# Designing a nanobody against a DUF2577 domain-containing protein

The target is a DUF2577 domain-containing protein from Betaproteobacteria.

Target sequence: MESFKLSGQEGLIGTTIQIVIDKEAWLTRNKFEISSDFVGFIPKDALGARGKADEDKYPARGVPVDFDYGIVQSKCDIATRSSGVMRPRDNSGMSKFLKYSNAKIGDVVCITKTGERSFKIALVRR

Starting nanobody, numbered sequentially along the chain: QVQLQESGGGLVQAGGSLRLSCAASGSTFGIFLMGWYRQAPGKQRELVAHSFGDGYTNYADSVKGRFTISRDNAKNTVYLQMNSLKPEDTAVYYCNAKALESSNRIADYWGQGTQVTVSS

Folding the sequences together gives this model.
Amino acid sequence: MESFKLSGQEGLIGTTIQIVIDKEAWLTRNKFEISSDFVGFIPKDALGARGKADEDKYPARGVPVDFDYGIVQSKCDIATRSSGVMRPRDNSGMSKFLKYSNAKIGDVVCITKTGERSFKIALVRR
Amino acid sequence: QVQLQESGGGLVQAGGSLRLSCAASGSTFGIFLMGWYRQAPGKQRELVAHSFGDGYTNYADSVKGRFTISRDNAKNTVYLQMNSLKPEDTAVYYCNAKALESSNRIADYWGQGTQVTVSS
Repeated sequence: MESFKLSGQEGLIGTTIQIVIDKEAWLTRNKFEISSDFVGFIPKDALGARGKADEDKYPARGVPVDFDYGIVQSKCDIATRSSGVMRPRDNSGMSKFLKYSNAKIGDVVCITKTGERSFKIALVRR
Repeated sequence: QVQLQESGGGLVQAGGSLRLSCAASGSTFGIFLMGWYRQAPGKQRELVAHSFGDGYTNYADSVKGRFTISRDNAKNTVYLQMNSLKPEDTAVYYCNAKALESSNRIADYWGQGTQVTVSS
């Protein structure tokens, strides 16, 4: 997203990013991904390699952060591709969130930074 | 298209209390987050407290245990009860609402601010 970049304040507590659920595979596999455009939103030390091929850019594991999905809480690092595409490493928390919220195409995952290493996840219906 | 109206600021002695109110009106259906920020002279605006629609609340470390955010679900109104006020709480306090609009953009709405001054 060349035209959308977070300002130099994207690491500030209170900042919210959005992820539109626009892929059926995300719903069938109960996952979402965070665009590389938002890499500055995440503490740098939380970025870990998604797989072995990504270890050229990222350590095998990052330092965990806290995710509050409402129905479930999770503490994990960020699994990051060399491209910068990210997701929380803990698939179980993300899966429970999407399933219990009954997420559908067009819904928006809003991630708000609530502390230096903590995030609140909400599903907002379109 | 969302309007925020703050009230409750003023001058208070250290150790005192104030209660801020913020009412949202207009097209409020997309609001998923309301909260309070503050800005002291020469400093960046900082989060004080958030209130999410599911009841989750979050506070800046500097105010935990002293400030309480609450929400009237029916009125789209958020409150900040500020107890044990200190001179370092002196700032302009801004209400914020975040809404997901039909364009899939998050819109931030801000009130005009209310001054809180805590004297020793």

All structures and binding changes described here are computational predictions, not experimental observations.

## Design 1: Y56L

The CDR2 mutation Y56L scores far below the starting nanobody, which remains the incumbent. The tyrosine lies against target D68 and K120, whereas the leucine variant cannot be placed reliably on the target. A flat ring probably covers these side chains in a way that branched leucine cannot.

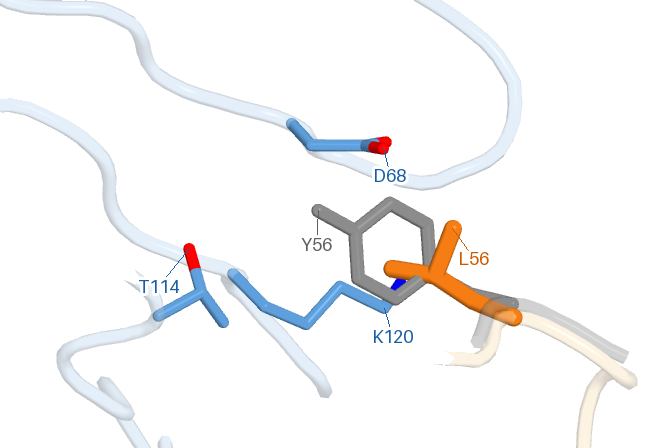
Y56L near target D68, T114 and K120, with the old side chain in gray, the new one in orange and target residues in blue. In every panel, a dashed line is a polar contact in that particular model; a bond that most other predictions lack is treated as absent in the text.

## Design 2: R105K

R105K, in CDR3, is predicted to boost binding, and this design becomes the incumbent. Arginine only grazes target Q18, while lysine keeps the positive charge and brushes M1, F4 and Q18. Such faint contacts do not explain the gain.

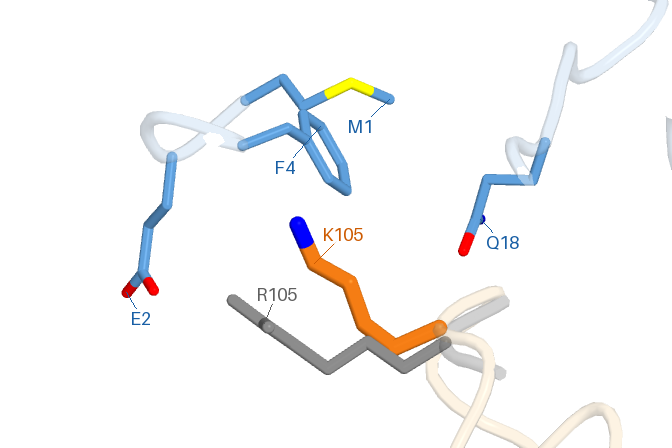
R105K with target M1, E2, F4 and Q18.

## Design 3: I106F

With I106F in CDR3, predicted affinity is much lower, so the incumbent stays. Isoleucine rests against target Q18 and C110, and its backbone hydrogen-bonds to Q18. Phenylalanine contacts T16 and Q18 but loses C110 and the hydrogen bond, while binder H50 gains contact with target G14. The rigid ring may be too bulky for this strand surface.

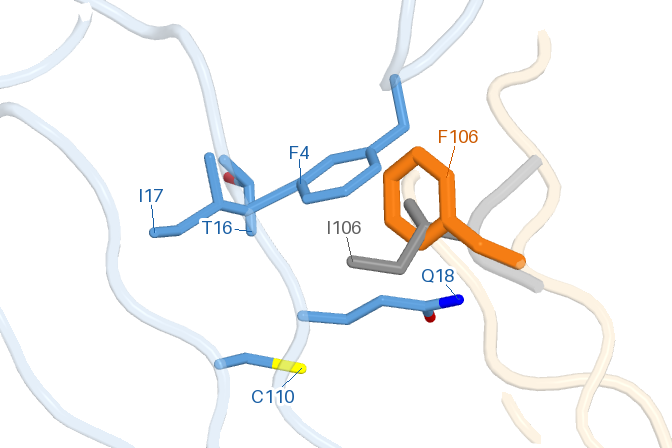
I106F among target F4, T16, I17, Q18 and C110.

## Design 4: D54N, Y56W, I106V

Combining D54N and Y56W in CDR2 with I106V in CDR3 is predicted to destabilize the complex severely, and the mutations are dropped. No dependable binding geometry emerges. Asparagine lacks the charge for D54's salt bridge to target K120, tryptophan enlarges the ring beside D68 and K120, and valine shortens the side chain facing Q18 and C110. Any of these could be responsible.

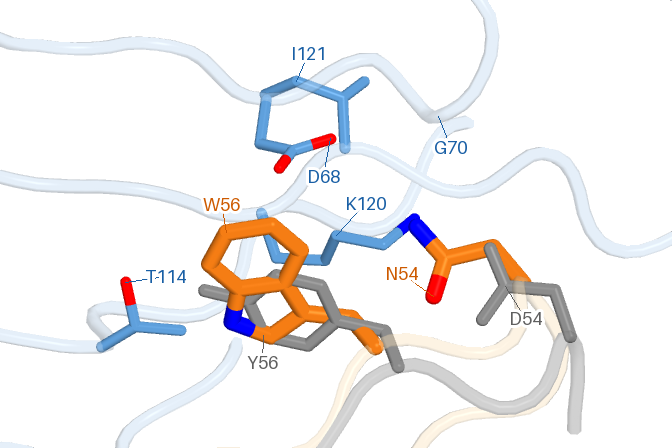
Y56W and D54N laid onto the incumbent's pose, near target D68, T114 and K120.

## Design 5: K98Q

The CDR3 mutation K98Q scores above the incumbent and is carried forward. Lysine simply leans on target T16, whereas glutamine hydrogen-bonds to T16 and to the backbone of G14. A neutral amide, able both to donate and to accept hydrogen bonds, seems well matched to this strand.

Binder H50 and F52 also gain contact with target T114. Binder I106 loses its C110 contact and its backbone bond to Q18, so those losses alone are unlikely to explain design 3.

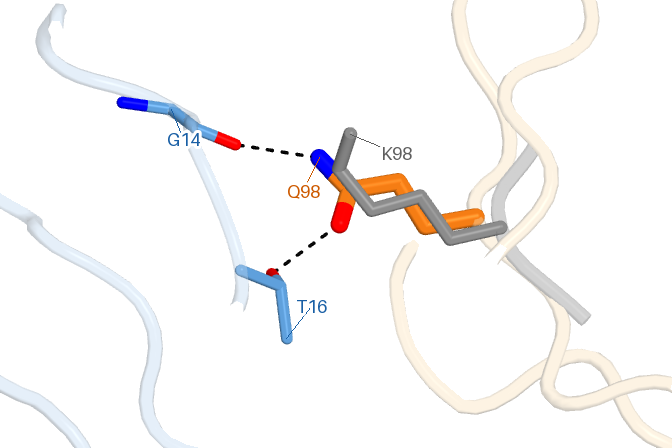
K98Q beside target G14 and T16.

## Design 6: N104D

N104D, in CDR3, is predicted to diminish binding and is not kept. Asparagine contacts target V20, hydrogen-bonds to R126 and makes a backbone hydrogen bond to Q18. Aspartate keeps V20 and forms a salt bridge with R126, but the Q18 bond disappears, as do the contacts of binder H50 and F52 with target T114. The new ion pair may not repay the cost of stripping water from a charge beside hydrophobic V20.

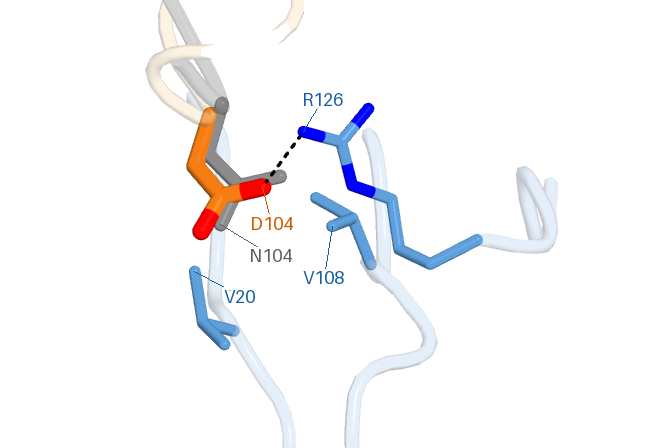
N104D with target V20, V108 and R126.

## Design 7: F32V, L100V, E101D

Predicted affinity is higher with F32V in CDR1 plus L100V and E101D in CDR3, making this the new incumbent. All three side chains shrink. F32 spans target T16, C110 and V124, while V32 keeps only C110. V100 retains leucine's contacts with V108, V124 and R126, and D101 preserves the backbone hydrogen bond to R126.

Elsewhere, binder L33 meets target T112, and framework Y37 contacts L6 and hydrogen-bonds to the G14 backbone. Binder L47 loses target I13, and H50 and F52 lose T114. Smaller side chains may let the nanobody settle differently, but no single mutation can be credited.

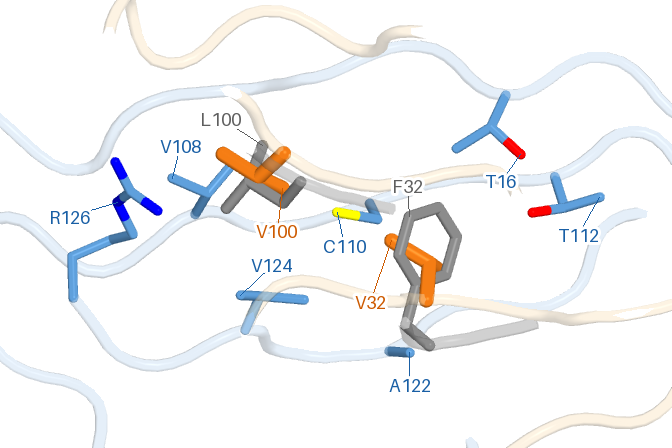
L100V and F32V facing target V108, C110, V124 and R126.

## Design 8: D101L

D101L scores below the incumbent, so this CDR3 position stays aspartate. Its backbone hydrogen bond to target R126 gives way to a glancing contact. Binder Y37 also loses its bond to target G14, and binder I106 loses both its I17 contact and the Q18 backbone bond it had regained. Since the lost R126 bond involves the binder's main chain, the acidic side chain may help indirectly, by favoring a suitable loop shape.

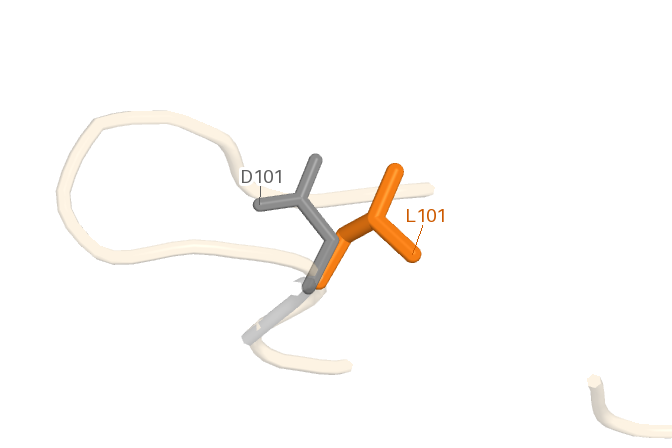
D101L, with no target residue close enough to be drawn.

## Design 9: G30V, F52N, V100R

Together, G30V in CDR1, F52N in CDR2 and V100R in CDR3 are predicted to diminish binding sharply, and the incumbent stands. The model finds no convincing pose. Valine adds bulk where glycine skims target V124, asparagine removes the ring lying on T112 and K120, and arginine brings charge to V108, V124 and R126. This design cannot separate their effects.

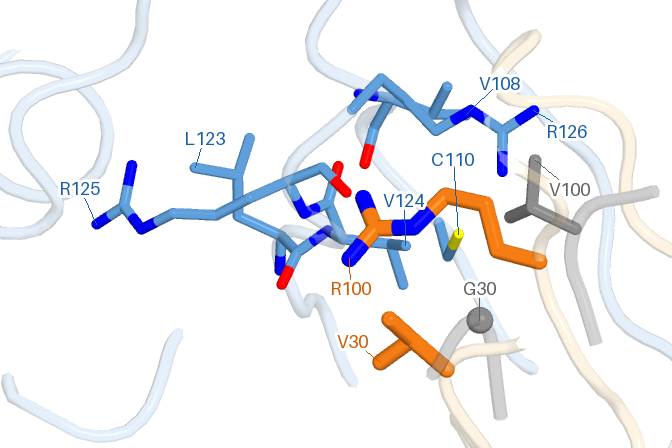
V100R and G30V superimposed on the incumbent's pose, near target V108, V124 and R126.

## Design 10: V100R

On its own, V100R scores far below the incumbent and is discarded. Arginine still contacts target V124 and R126 and adds a hydrogen bond to the R125 backbone, but it leaves V108. Binder Q98 loses its bond to the target's T16 backbone, D101 its bond to R126, and N104 its contact with V20. New contacts from binder L47 to target I13 and from I106 to C110 do not compensate. A long cation probably suits neither the hydrophobic valines nor the positive R126.

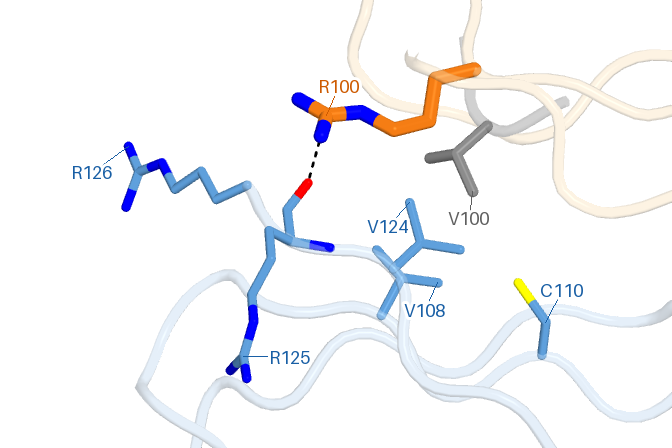
V100R among target V108, V124, R125 and R126.

## Design 11: Q98T

Q98T, in CDR3, is predicted to destabilize the complex greatly, so glutamine is retained. In the incumbent it hydrogen-bonds to the backbones of target G14 and T16 and to the T16 side chain. Threonine merely rests against T16. Binder Y37 and D108 also lose their hold on target L6, although L47 regains I13. Polarity alone appears insufficient, as threonine is probably too short to reach glutamine's partners.

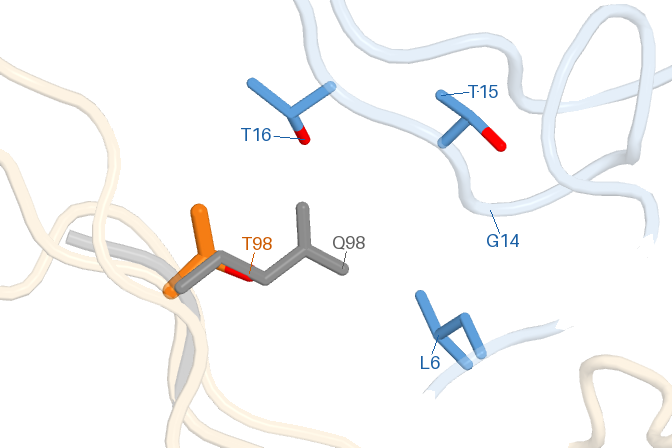
Q98T with target L6, G14, T15 and T16.

## Design 12: G30L

The CDR1 mutation G30L gives a much lower predicted affinity, leaving the incumbent in place. Glycine hardly reaches target V124, whereas leucine presses against V124 and R126. The added contacts do not account for the decline. The loop may need glycine's backbone freedom, or there may be too little room for a side chain.

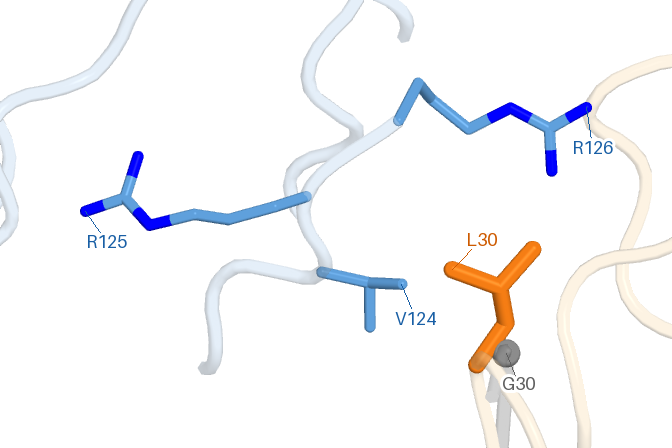
G30L beside target V124, R125 and R126.

## Design 13: G30I, V32I, F52H

A design carrying G30I and V32I in CDR1 and F52H in CDR2 scores far below the incumbent and is set aside. Its placement on the target is uncertain. The isoleucines add bulk near target V124 and C110, and histidine offers T112 and K120 a smaller, more polar ring. Design 12 makes the loss of glycine a plausible cause, though the other mutations may contribute.

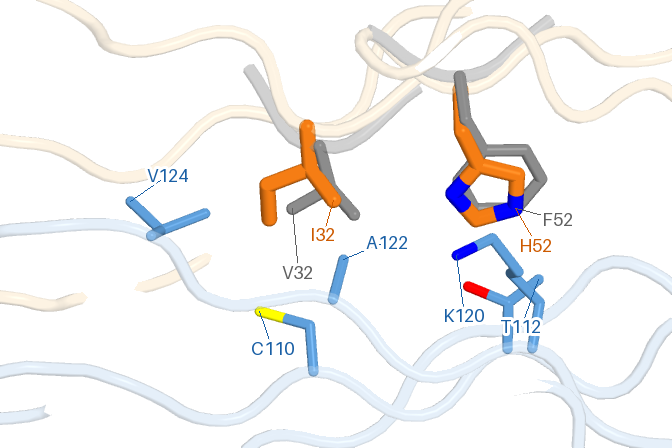
F52H and V32I laid onto the incumbent's pose, near target C110, T112 and K120.

## Design 14: F52W, Y56F, S102F

With F52W and Y56F in CDR2 and S102F in CDR3, predicted affinity is essentially unchanged, and the incumbent is kept. W52 maintains contact with target T112 and K120 and adds T114. F56 covers D68 and K120 as tyrosine does, suggesting that the ring matters more than the hydroxyl. F102, like serine, only brushes R126.

In the framework, L47 gains target I13, but Y37 loses L6 and G14, and R45 loses F4. Gains and losses may cancel.

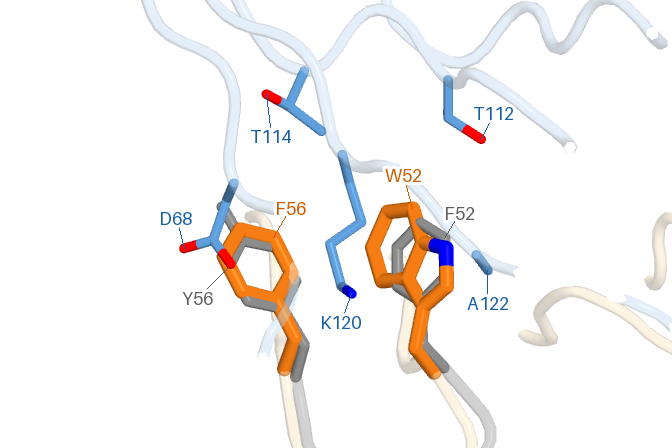
F52W and Y56F with target D68, T112, T114 and K120.

## Design 15: N58T, V100Y, I106M

N58T in CDR2, joined by V100Y and I106M in CDR3, is predicted to diminish binding greatly and is not adopted. No reliable complex is obtained. Threonine may fall short of asparagine's hydrogen bond to the target's T114 backbone. Tyrosine may crowd V108, V124 and R126, and flexible methionine may fit T16, I17 and Q18 less snugly than isoleucine. Their individual effects are unresolved.

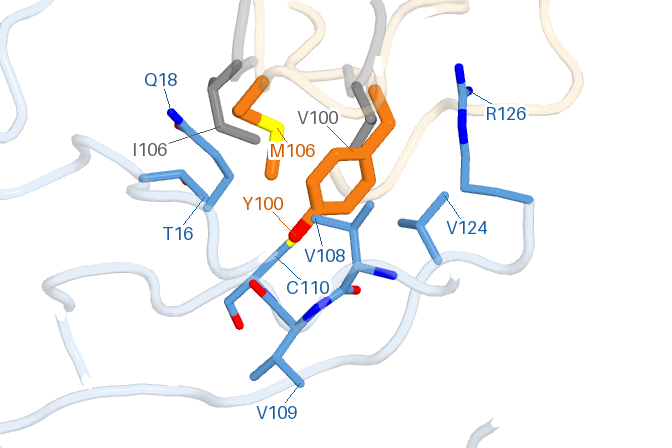
V100Y and I106M overlaid on the incumbent's pose, near target T16, Q18, V108, V124 and R126.

## What the predictions favor

Design 7 is the best overall. It carries F32V, K98Q, L100V, E101D and R105K, scores far above the starting nanobody and has a confidently predicted interface.

Final sequence: QVQLQESGGGLVQAGGSLRLSCAASGSTFGIVLMGWYRQAPGKQRELVAHSFGDGYTNYADSVKGRFTISRDNAKNTVYLQMNSLKPEDTAVYYCNAQAVDSSNKIADYWGQGTQVTVSS

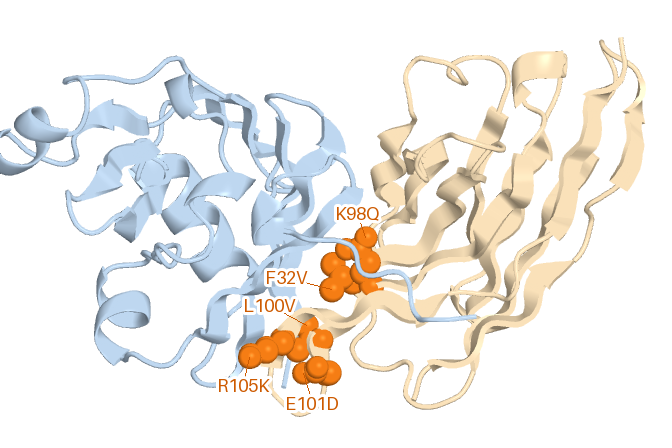
The final complex, with the target in pale blue, the nanobody in pale orange and side chains that differ from the start as orange spheres.

Along the target strand from G14 to Q18, the predictions favor a long, neutral amide at binder position 98 and isoleucine at 106. The target surface formed by V108, C110 and V124 appears to suit compact hydrophobic residues, such as the valines at binder positions 32 and 100. Near target R126, the preferred binder residues are a neutral asparagine at 104, an acid at 101 and glycine at 30.

Around target K120, the favored arrangement has aromatic rings at binder positions 52 and 56, with D54 supplying a salt bridge and N58 bonding to the T114 backbone, though only position 56 is tested alone. Binder Y37, R45, D108 and W110 extend the interface over target F4 and L6, and lysine is preferred to arginine at binder position 105.

The predictions argue against leucine at binder positions 30, 56 or 101, threonine at 98, arginine at 100, aspartate at 104 and phenylalanine at 106. An extra contact or salt bridge is no guarantee of a gain, especially when it disturbs the hydrogen bonds around it.